# Shaping a minibinder against a PRC-barrel protein

Our target is a PRC-barrel domain-containing protein from Actinomycetes. The site combines strands bearing charged and aromatic side chains with a loop rich in glycine and hydrophobic residues.

Target sequence: MSYLMELWDYRPDVYDRGQSLDLVGYHVQATDGKIGSVDEATYEVGESYIIVDTGPWIFGKKVMLPAQVITSIDPQERYVHVARTKAEIKDSPEFDEARFKEPEYRASLGDYYGRFPR

Starting 92-residue minibinder: DIERLEKLARRLIKADGRVYDIKMAGMIIVKERFAEIDEEYKGDPELAEKLKKEVKEEYEKIADPLEEIEKEIYKKEKEVRKEIEKLKKELQ

Predicted starting complex, target first:
Amino acid sequence: MSYLMELWDYRPDVYDRGQSLDLVGYHVQATDGKIGSVDEATYEVGESYIIVDTGPWIFGKKVMLPAQVITSIDPQERYVHVARTKAEIKDSPEFDEARFKEPEYRASLGDYYGRFPR
Amino acid sequence: DIERLEKLARRLIKADGRVYDIKMAGMIIVKERFAEIDEEYKGDPELAEKLKKEVKEEYEKIADPLEEIEKEIYKKEKEVRKEIEKLKKELQ
């Protein structure tokens, strides 16, 4: 229960809701390499995530990351660091731009990322 | 010293972002070319797919070396971060 709500929230020491920082356009760095740039970000409590345009990595595809996987944000260099490997992100439930707002997709993504220790 | 290493780490991550930006600029061009191919050859989808594959392959000739550069920058930045942590522990 509580960890699922935390999954879809930014970590308090990573994102300060009071400063209204916009993450769109930030580079996204996995533990083992760059995965793309932020295409869309949300900031609502319990509904926070980023959508990453993977560009040439998963050619022309996007992925969704729950906000809790973000471990640091660097506004000076415009980087977001996430606590997952490229392989783990690539294996996540496939993002579909027409269907990603459906509760079934959110549940599958939550189940997937909730399995990782962190 | 730690301050010099932290400045180097910032420069490395900035350079990594610049290399990625070049790759993304190329992707925009590829996507535009795909749209042109799909429109021009909509009566021959097999040929359209073949031509798009060729465009993607030409892009990859540029993007793949850039990705190798990104990997090297990332490796160096990690090395610098480890040295910073080592030095900080020595000051405790």

The binder presents two helices. Helix 1 lies against the target's Tyr79, His27 and Lys34 and reaches the loop at Gly55, Pro56 and Phe59. Helix 2 meets the same loop and pairs acidic side chains with the target's Lys34 and Lys86.

However plausible, all structures and binding effects here are computed predictions, not measurements. Every mutation is made in the binder, on the running best, which is initially the starting design.

## Gly17Asp

Is Gly17Asp an improvement or a regression in predicted binding? Neither; it performs about on par and is not kept. Gly17, on helix 1, offers only a backbone hydrogen bond to target Tyr79. Aspartate also bonds to Tyr79, rests against target His27 and forms a salt bridge with target Lys34. But binder Asp16 and Glu70 lose their respective links to Tyr79 and Lys34, suggesting an even trade.

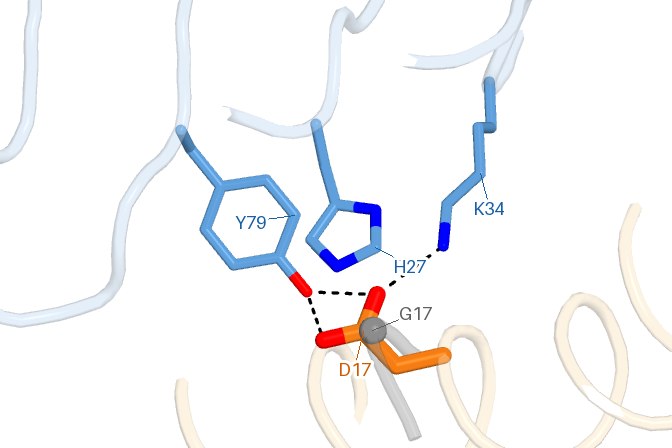
Gly17Asp, with the old residue gray, the new one orange and target His27, Lys34 and Tyr79 blue. Dashes in these pictures mark polar contacts in a single prediction; only those that persist from model to model count as bonds in the text.

## Met24Gln and Lys56Met

How would you characterise this pair's effect? Unfavourable: predicted binding suffers. Binder Met24 sits against target Gly55, and binder Lys56 against target Phe59, but the variant cannot be placed reliably. Polar glutamine may suit the loop less well, though either mutation could be responsible.

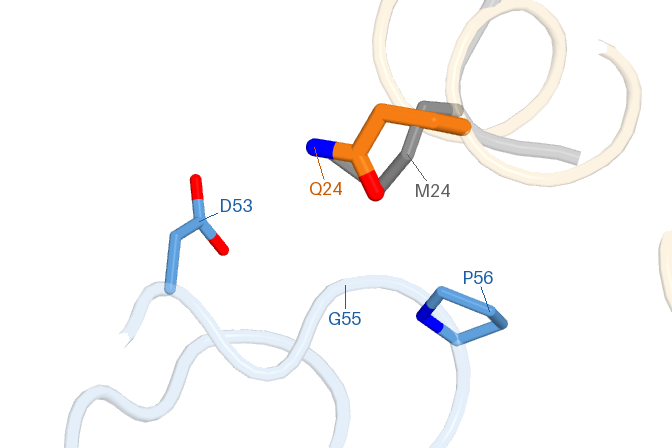
Met24Gln beside target Asp53, Gly55 and Pro56.

## Tyr20Lys, Lys23Glu, Lys31Gln and Glu67Arg

Would these mutations be a gain or a loss for binding? A predicted loss, with no dependable pose. They remove the binder ring covering target His27, Lys34 and Gly36, and reverse the charge paired with target Lys86. Either could hurt, as could the changes at 23 and 31, near target Pro56 and Asp53.

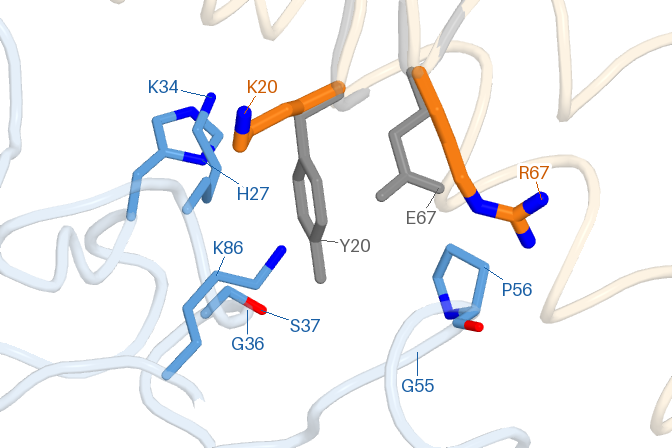
Tyr20Lys and Glu67Arg laid onto the earlier pose, with target His27, Lys34, Gly36 and Lys86.

## Arg10Glu and Gly17Val

Does this design improve on the running best or regress? It is predicted to regress, and its placement is uncertain. Binder Arg10 only grazes target Gln76 and Glu77, but a glutamate there might repel Glu77. Branched valine might also fit awkwardly where the binder's backbone meets target Tyr79.

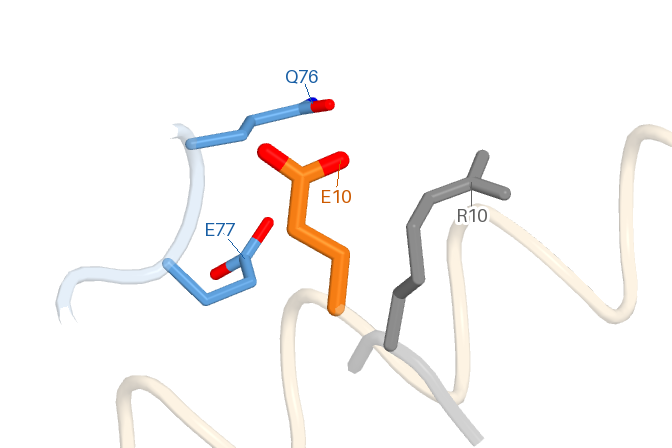
Arg10Glu near target Gln76 and Glu77.

## Ile13Arg, Met24Val, Tyr59Phe and Tyr74Val

What do these mutations do to binding? They weaken it in the prediction. Binder Ile13 contacts target Glu77 and Tyr79, binder Met24 and Tyr59 touch the loop, and binder Tyr74 hydrogen-bonds to the backbone of target Thr31. Valine lacks tyrosine's hydroxyl and reach, but without a trustworthy structure we cannot assign the blame.

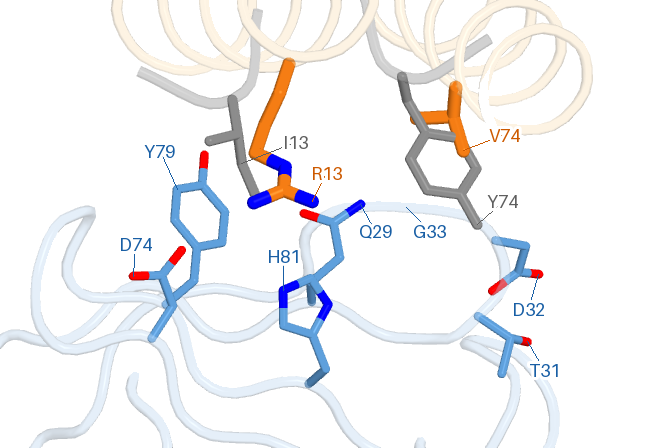
Tyr74Val and Ile13Arg with target Gln29, Thr31, Asp32 and Tyr79.

## Asp16Met

Would Asp16Met be a gain or a loss? A loss in modelled binding. On helix 1, Asp16 forms a salt bridge with target Lys34 and a hydrogen bond with target Tyr79. Methionine has no charge and hydrogen-bonds poorly, and the variant finds no settled pose. This single mutation suggests that the acid helps anchor the helix.

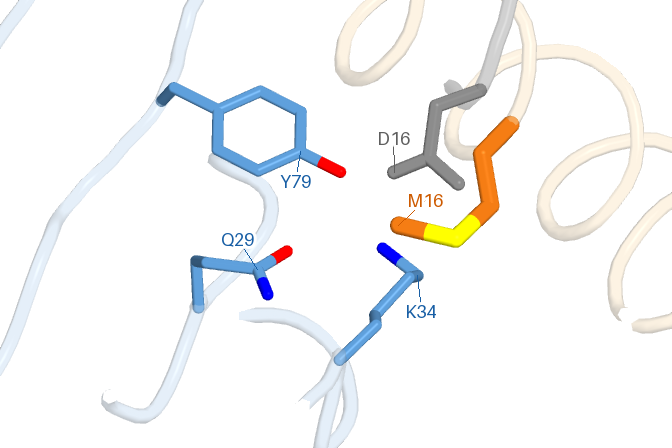
Asp16Met beside target Gln29, Lys34 and Tyr79.

## Ile13Gly, Gly17Tyr, Met27Phe and Phe34Met

Is this design an improvement or a regression? Neither; predicted binding is about level, and the running best stands. Glycine gives up the packing at binder position 13, while the new Tyr17 lies against target His27, Lys34 and Tyr79 and hydrogen-bonds to Gln29. Binder Phe27 and Met34 both keep contact with target Phe59. Gains and losses plausibly cancel.

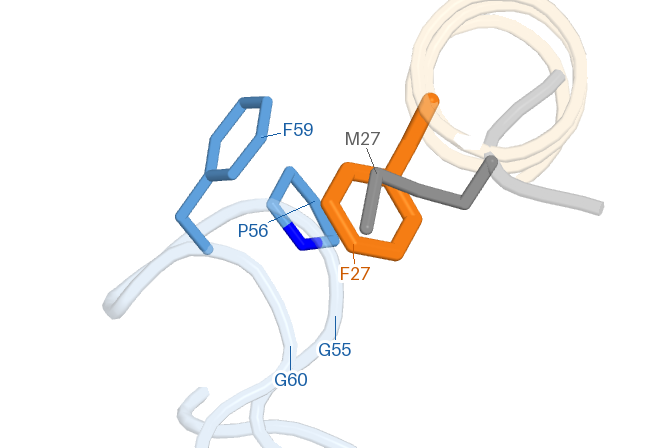
Met27Phe with target Gly55, Pro56, Phe59 and Gly60.

## Lys23Tyr

How would you describe the effect of Lys23Tyr? Favourable: predicted binding improves, and this becomes the running best. Both side chains reach from helix 1 to target Pro56, but aromatic rings stack well on proline, which may explain the advantage. Binder Met24 also gains contact with target Asp53, and binder Glu70 now leans on target Lys34.

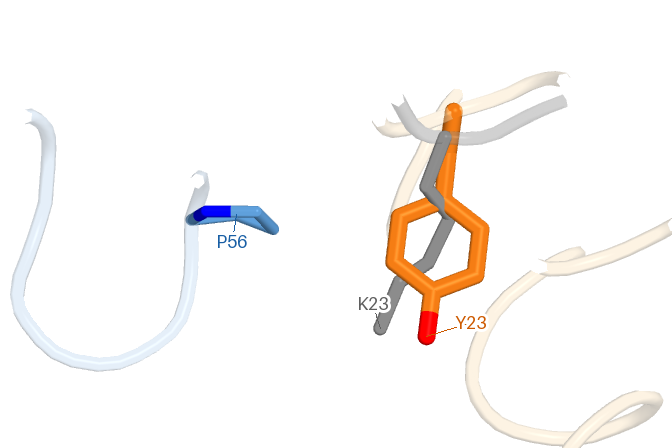
Lys23Tyr beside target Pro56.

## Gly17Ser, Asp21Pro, Met27Arg and Tyr74Phe

Should we expect a gain or a loss here? A large loss in predicted binding, with no reliable pose. Proline probably disturbs helix 1, and arginine brings charge where binder Met27 nestles against target Gly55, Pro56 and Phe59. The milder changes, near target Tyr79 and Gln29, cannot be judged separately.

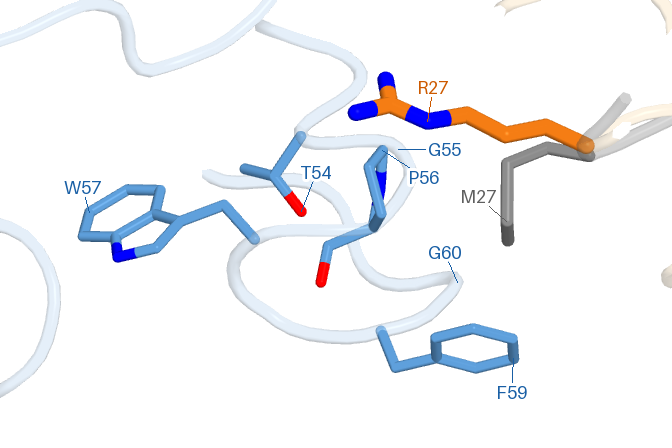
Met27Arg laid onto the earlier pose, with target Gly55, Pro56 and Phe59.

## Asp16Val, Val30Arg, Lys56Trp and Tyr74Asn

Is this variant a step forward or back? A long step back for predicted binding, and its position on the target is unclear. It removes an acid paired with target Lys34, alters two side chains touching target Phe59 and shortens the one on target Gln29. The lost acid echoes Asp16Met, though any of these may contribute.

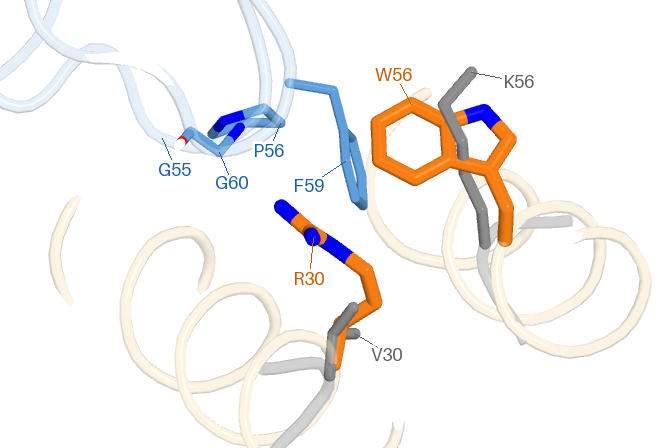
Lys56Trp and Val30Arg laid onto the earlier pose, with target Pro56 and Phe59.

## Lys56Ser

What is the effect of Lys56Ser? Strongly unfavourable: computed binding falls sharply. Lys56 extends from helix 2 to lie against target Phe59, whereas the serine variant has no convincing placement. Serine is probably too short to offer that ring a hydrocarbon surface.

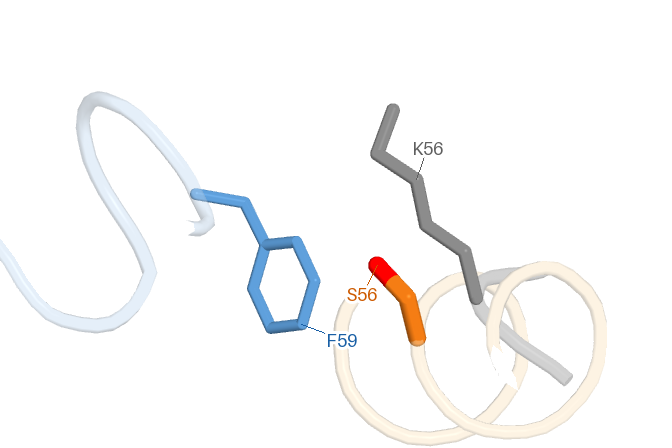
Lys56Ser beside target Phe59.

## Glu60Met and Glu70Asp

Would these helix 2 mutations be a gain or a loss? A predicted gain, and both join Tyr23 in the running best. Binder Glu60 has no lasting contact, whereas methionine reaches the hydrophobic faces of target Pro56 and Phe59. Binder Asp70 stays against target Lys34 and adds a salt bridge to it. On helix 1, Tyr20 and Tyr23 gain hydrogen bonds to the target backbone at Gly36 and Trp57, although Lys31 loses its salt bridge with target Asp53. Better coverage of the loop is an appealing explanation, but this design does not separate the mutations.

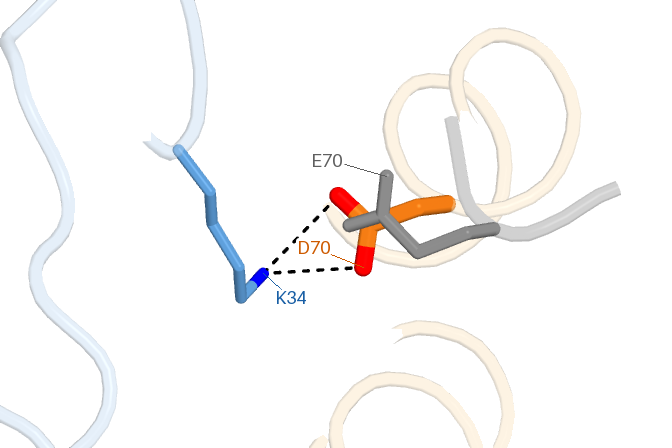
Glu70Asp beside target Lys34.

## Tyr20Ser, Asp21Thr, Glu67Trp and Tyr74Thr

Is this an improvement or a regression over the running best? A regression in predicted binding. Binder Trp67 spreads across target Lys34, Ile35, Pro56 and Trp57 but forfeits the salt bridge to Lys86. Binder Ser20 covers less than tyrosine, Thr21 loses the hydrogen bond to target His27, and Thr74 scarcely reaches target Gln29. The new packing apparently cannot repay these losses.

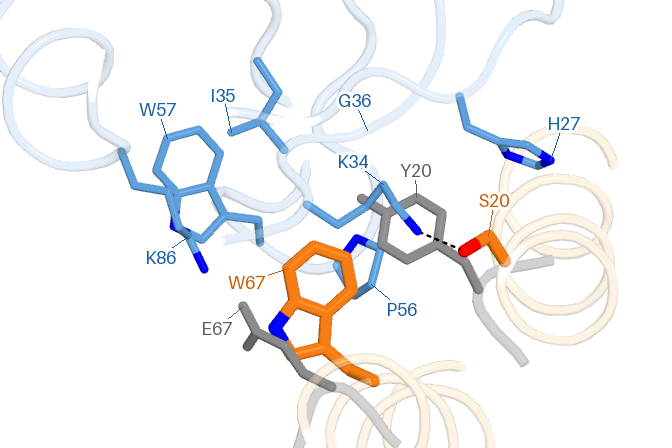
Tyr20Ser and Glu67Trp with target His27, Lys34, Pro56, Trp57 and Lys86.

## Met24Arg

How does Met24Arg affect binding? It is predicted to suffer badly. Met24, on helix 1, fits against target Gly36, Asp53, Thr54 and Gly55. Arginine might seem a partner for Asp53, yet no credible pose emerges. This spot is likely too snug for a larger, charged group.

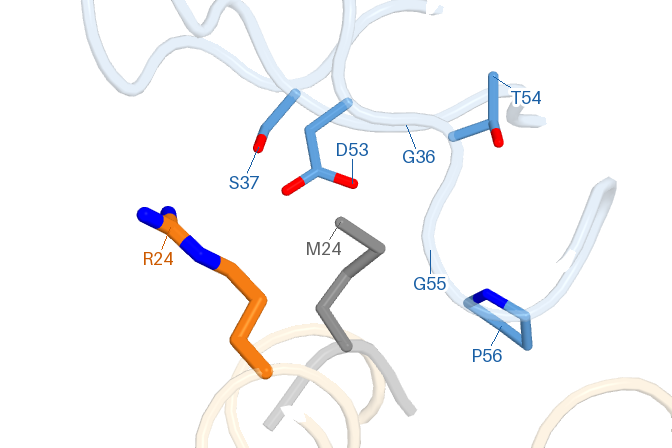
Met24Arg with target Gly36, Asp53, Thr54 and Gly55.

## Arg10Lys, Tyr23Lys, Asp70Glu and Glu90Lys

Would this set be a gain or a loss? A large predicted loss. Binder Lys23 merely brushes target Pro56 and lacks tyrosine's bond to Trp57, while binder Lys10 drops arginine's links to target Gln76 and Glu77. Binder Glu70 keeps the salt bridge to target Lys34, and position 90 stays off the interface. Given the Lys23Tyr result, losing the ring probably contributes.

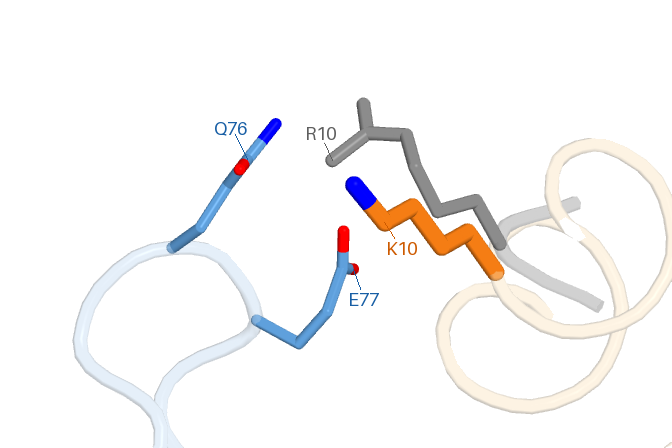
Arg10Lys near target Gln76 and Glu77.

## Met27Arg, Phe34Leu, Tyr74Gln and Lys78Asn

Does this design advance or regress? It regresses steeply in modelled binding and cannot be positioned with confidence. Binder Met27 and Phe34 both touch target Phe59, and binder Tyr74 meets target Gln29 and His81; position 78 has no regular partner. Arginine at 27 again accompanies a large loss, suggesting, without proving, that charge fits poorly there.

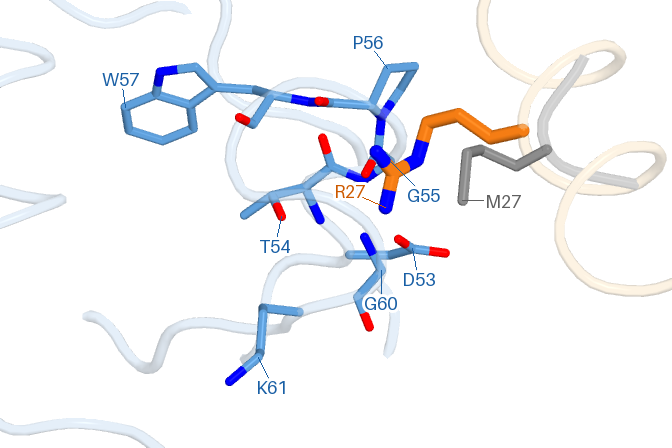
Met27Arg laid onto the earlier pose, with target Gly55, Pro56 and Trp57.

## Val30Met

How would you characterise Val30Met? Unfavourable: predicted binding weakens. Both side chains touch target Phe59 from helix 1. With methionine, however, binder Met60 loses that ring, binder Tyr23 its bond to target Trp57, and binder Met24 its contact with target Thr54. The longer side chain may displace the loop, at a cost that a new salt bridge from binder Arg10 to target Asp74 does not offset.

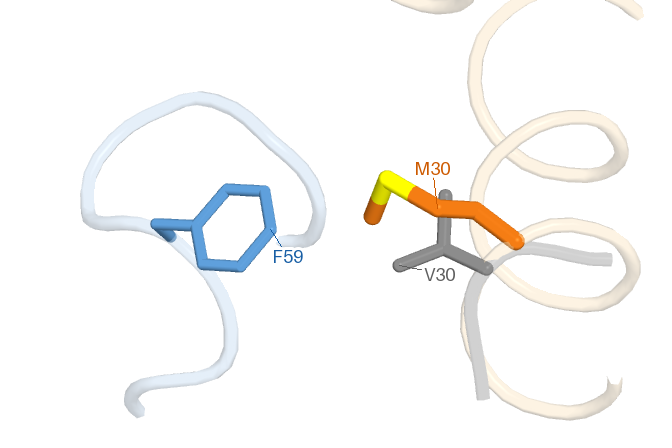
Val30Met beside target Phe59.

## Ile13Lys, Lys56Glu, Tyr59Ile and Asp70Glu

Would these mutations be a gain or a loss? A gain in predicted binding, and all are kept. Binder Lys13 still lies against target Glu77 and Tyr79, now with a charge complementary to Glu77. At binder position 59, isoleucine contacts target Phe59 where tyrosine contacted Pro56. Binder Glu56 also touches Phe59, suggesting that reach matters more there than positive charge, and binder Glu70 retains the salt bridge to target Lys34. The contacts change little and do not single out a cause.

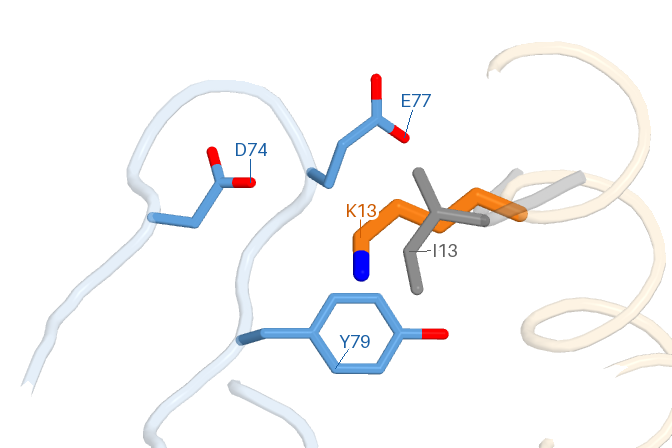
Ile13Lys with target Asp74, Glu77 and Tyr79.

## What the target asks of a binder

That last design is the best overall and is predicted to bind far better than the start, with a confidently modelled interface. It carries Ile13Lys, Lys23Tyr, Lys56Glu, Tyr59Ile and Glu60Met, with position 70 back at glutamate.

Final sequence: DIERLEKLARRLKKADGRVYDIYMAGMIIVKERFAEIDEEYKGDPELAEKLKKEVEEEIMKIADPLEEIEKEIYKKEKEVRKEIEKLKKELQ

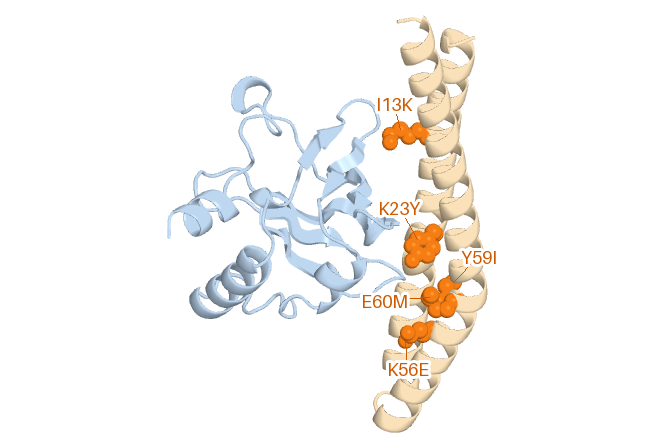
The final complex, with the target pale blue, the binder pale orange and side chains that differ from the start as orange spheres.

At the target's loop, the predictions favour a fitted, largely hydrophobic cradle around Pro56 and Phe59. The binder builds it from aromatic Tyr23, methionines at 24, 27 and 60, compact Val30, Phe34 and Ile59, and a side chain at 56 long enough to reach the target's ring.

Along the strands, they favour aromatic cover and matched charges. Binder Tyr20 lies across target His27, Lys34 and Gly36, and binder Tyr74 rests on target Gln29. Binder acids at 16 and 70 pair with target Lys34, another at 67 pairs with target Lys86, and lysines at 13 and 14 face target Glu77.

Single mutations give the firmest predicted warnings: avoid methionine at 16 or 30, arginine at 24 and serine at 56. Combined mutations argue more tentatively against arginine at 27, proline within helix 1 and removing the ring at 20.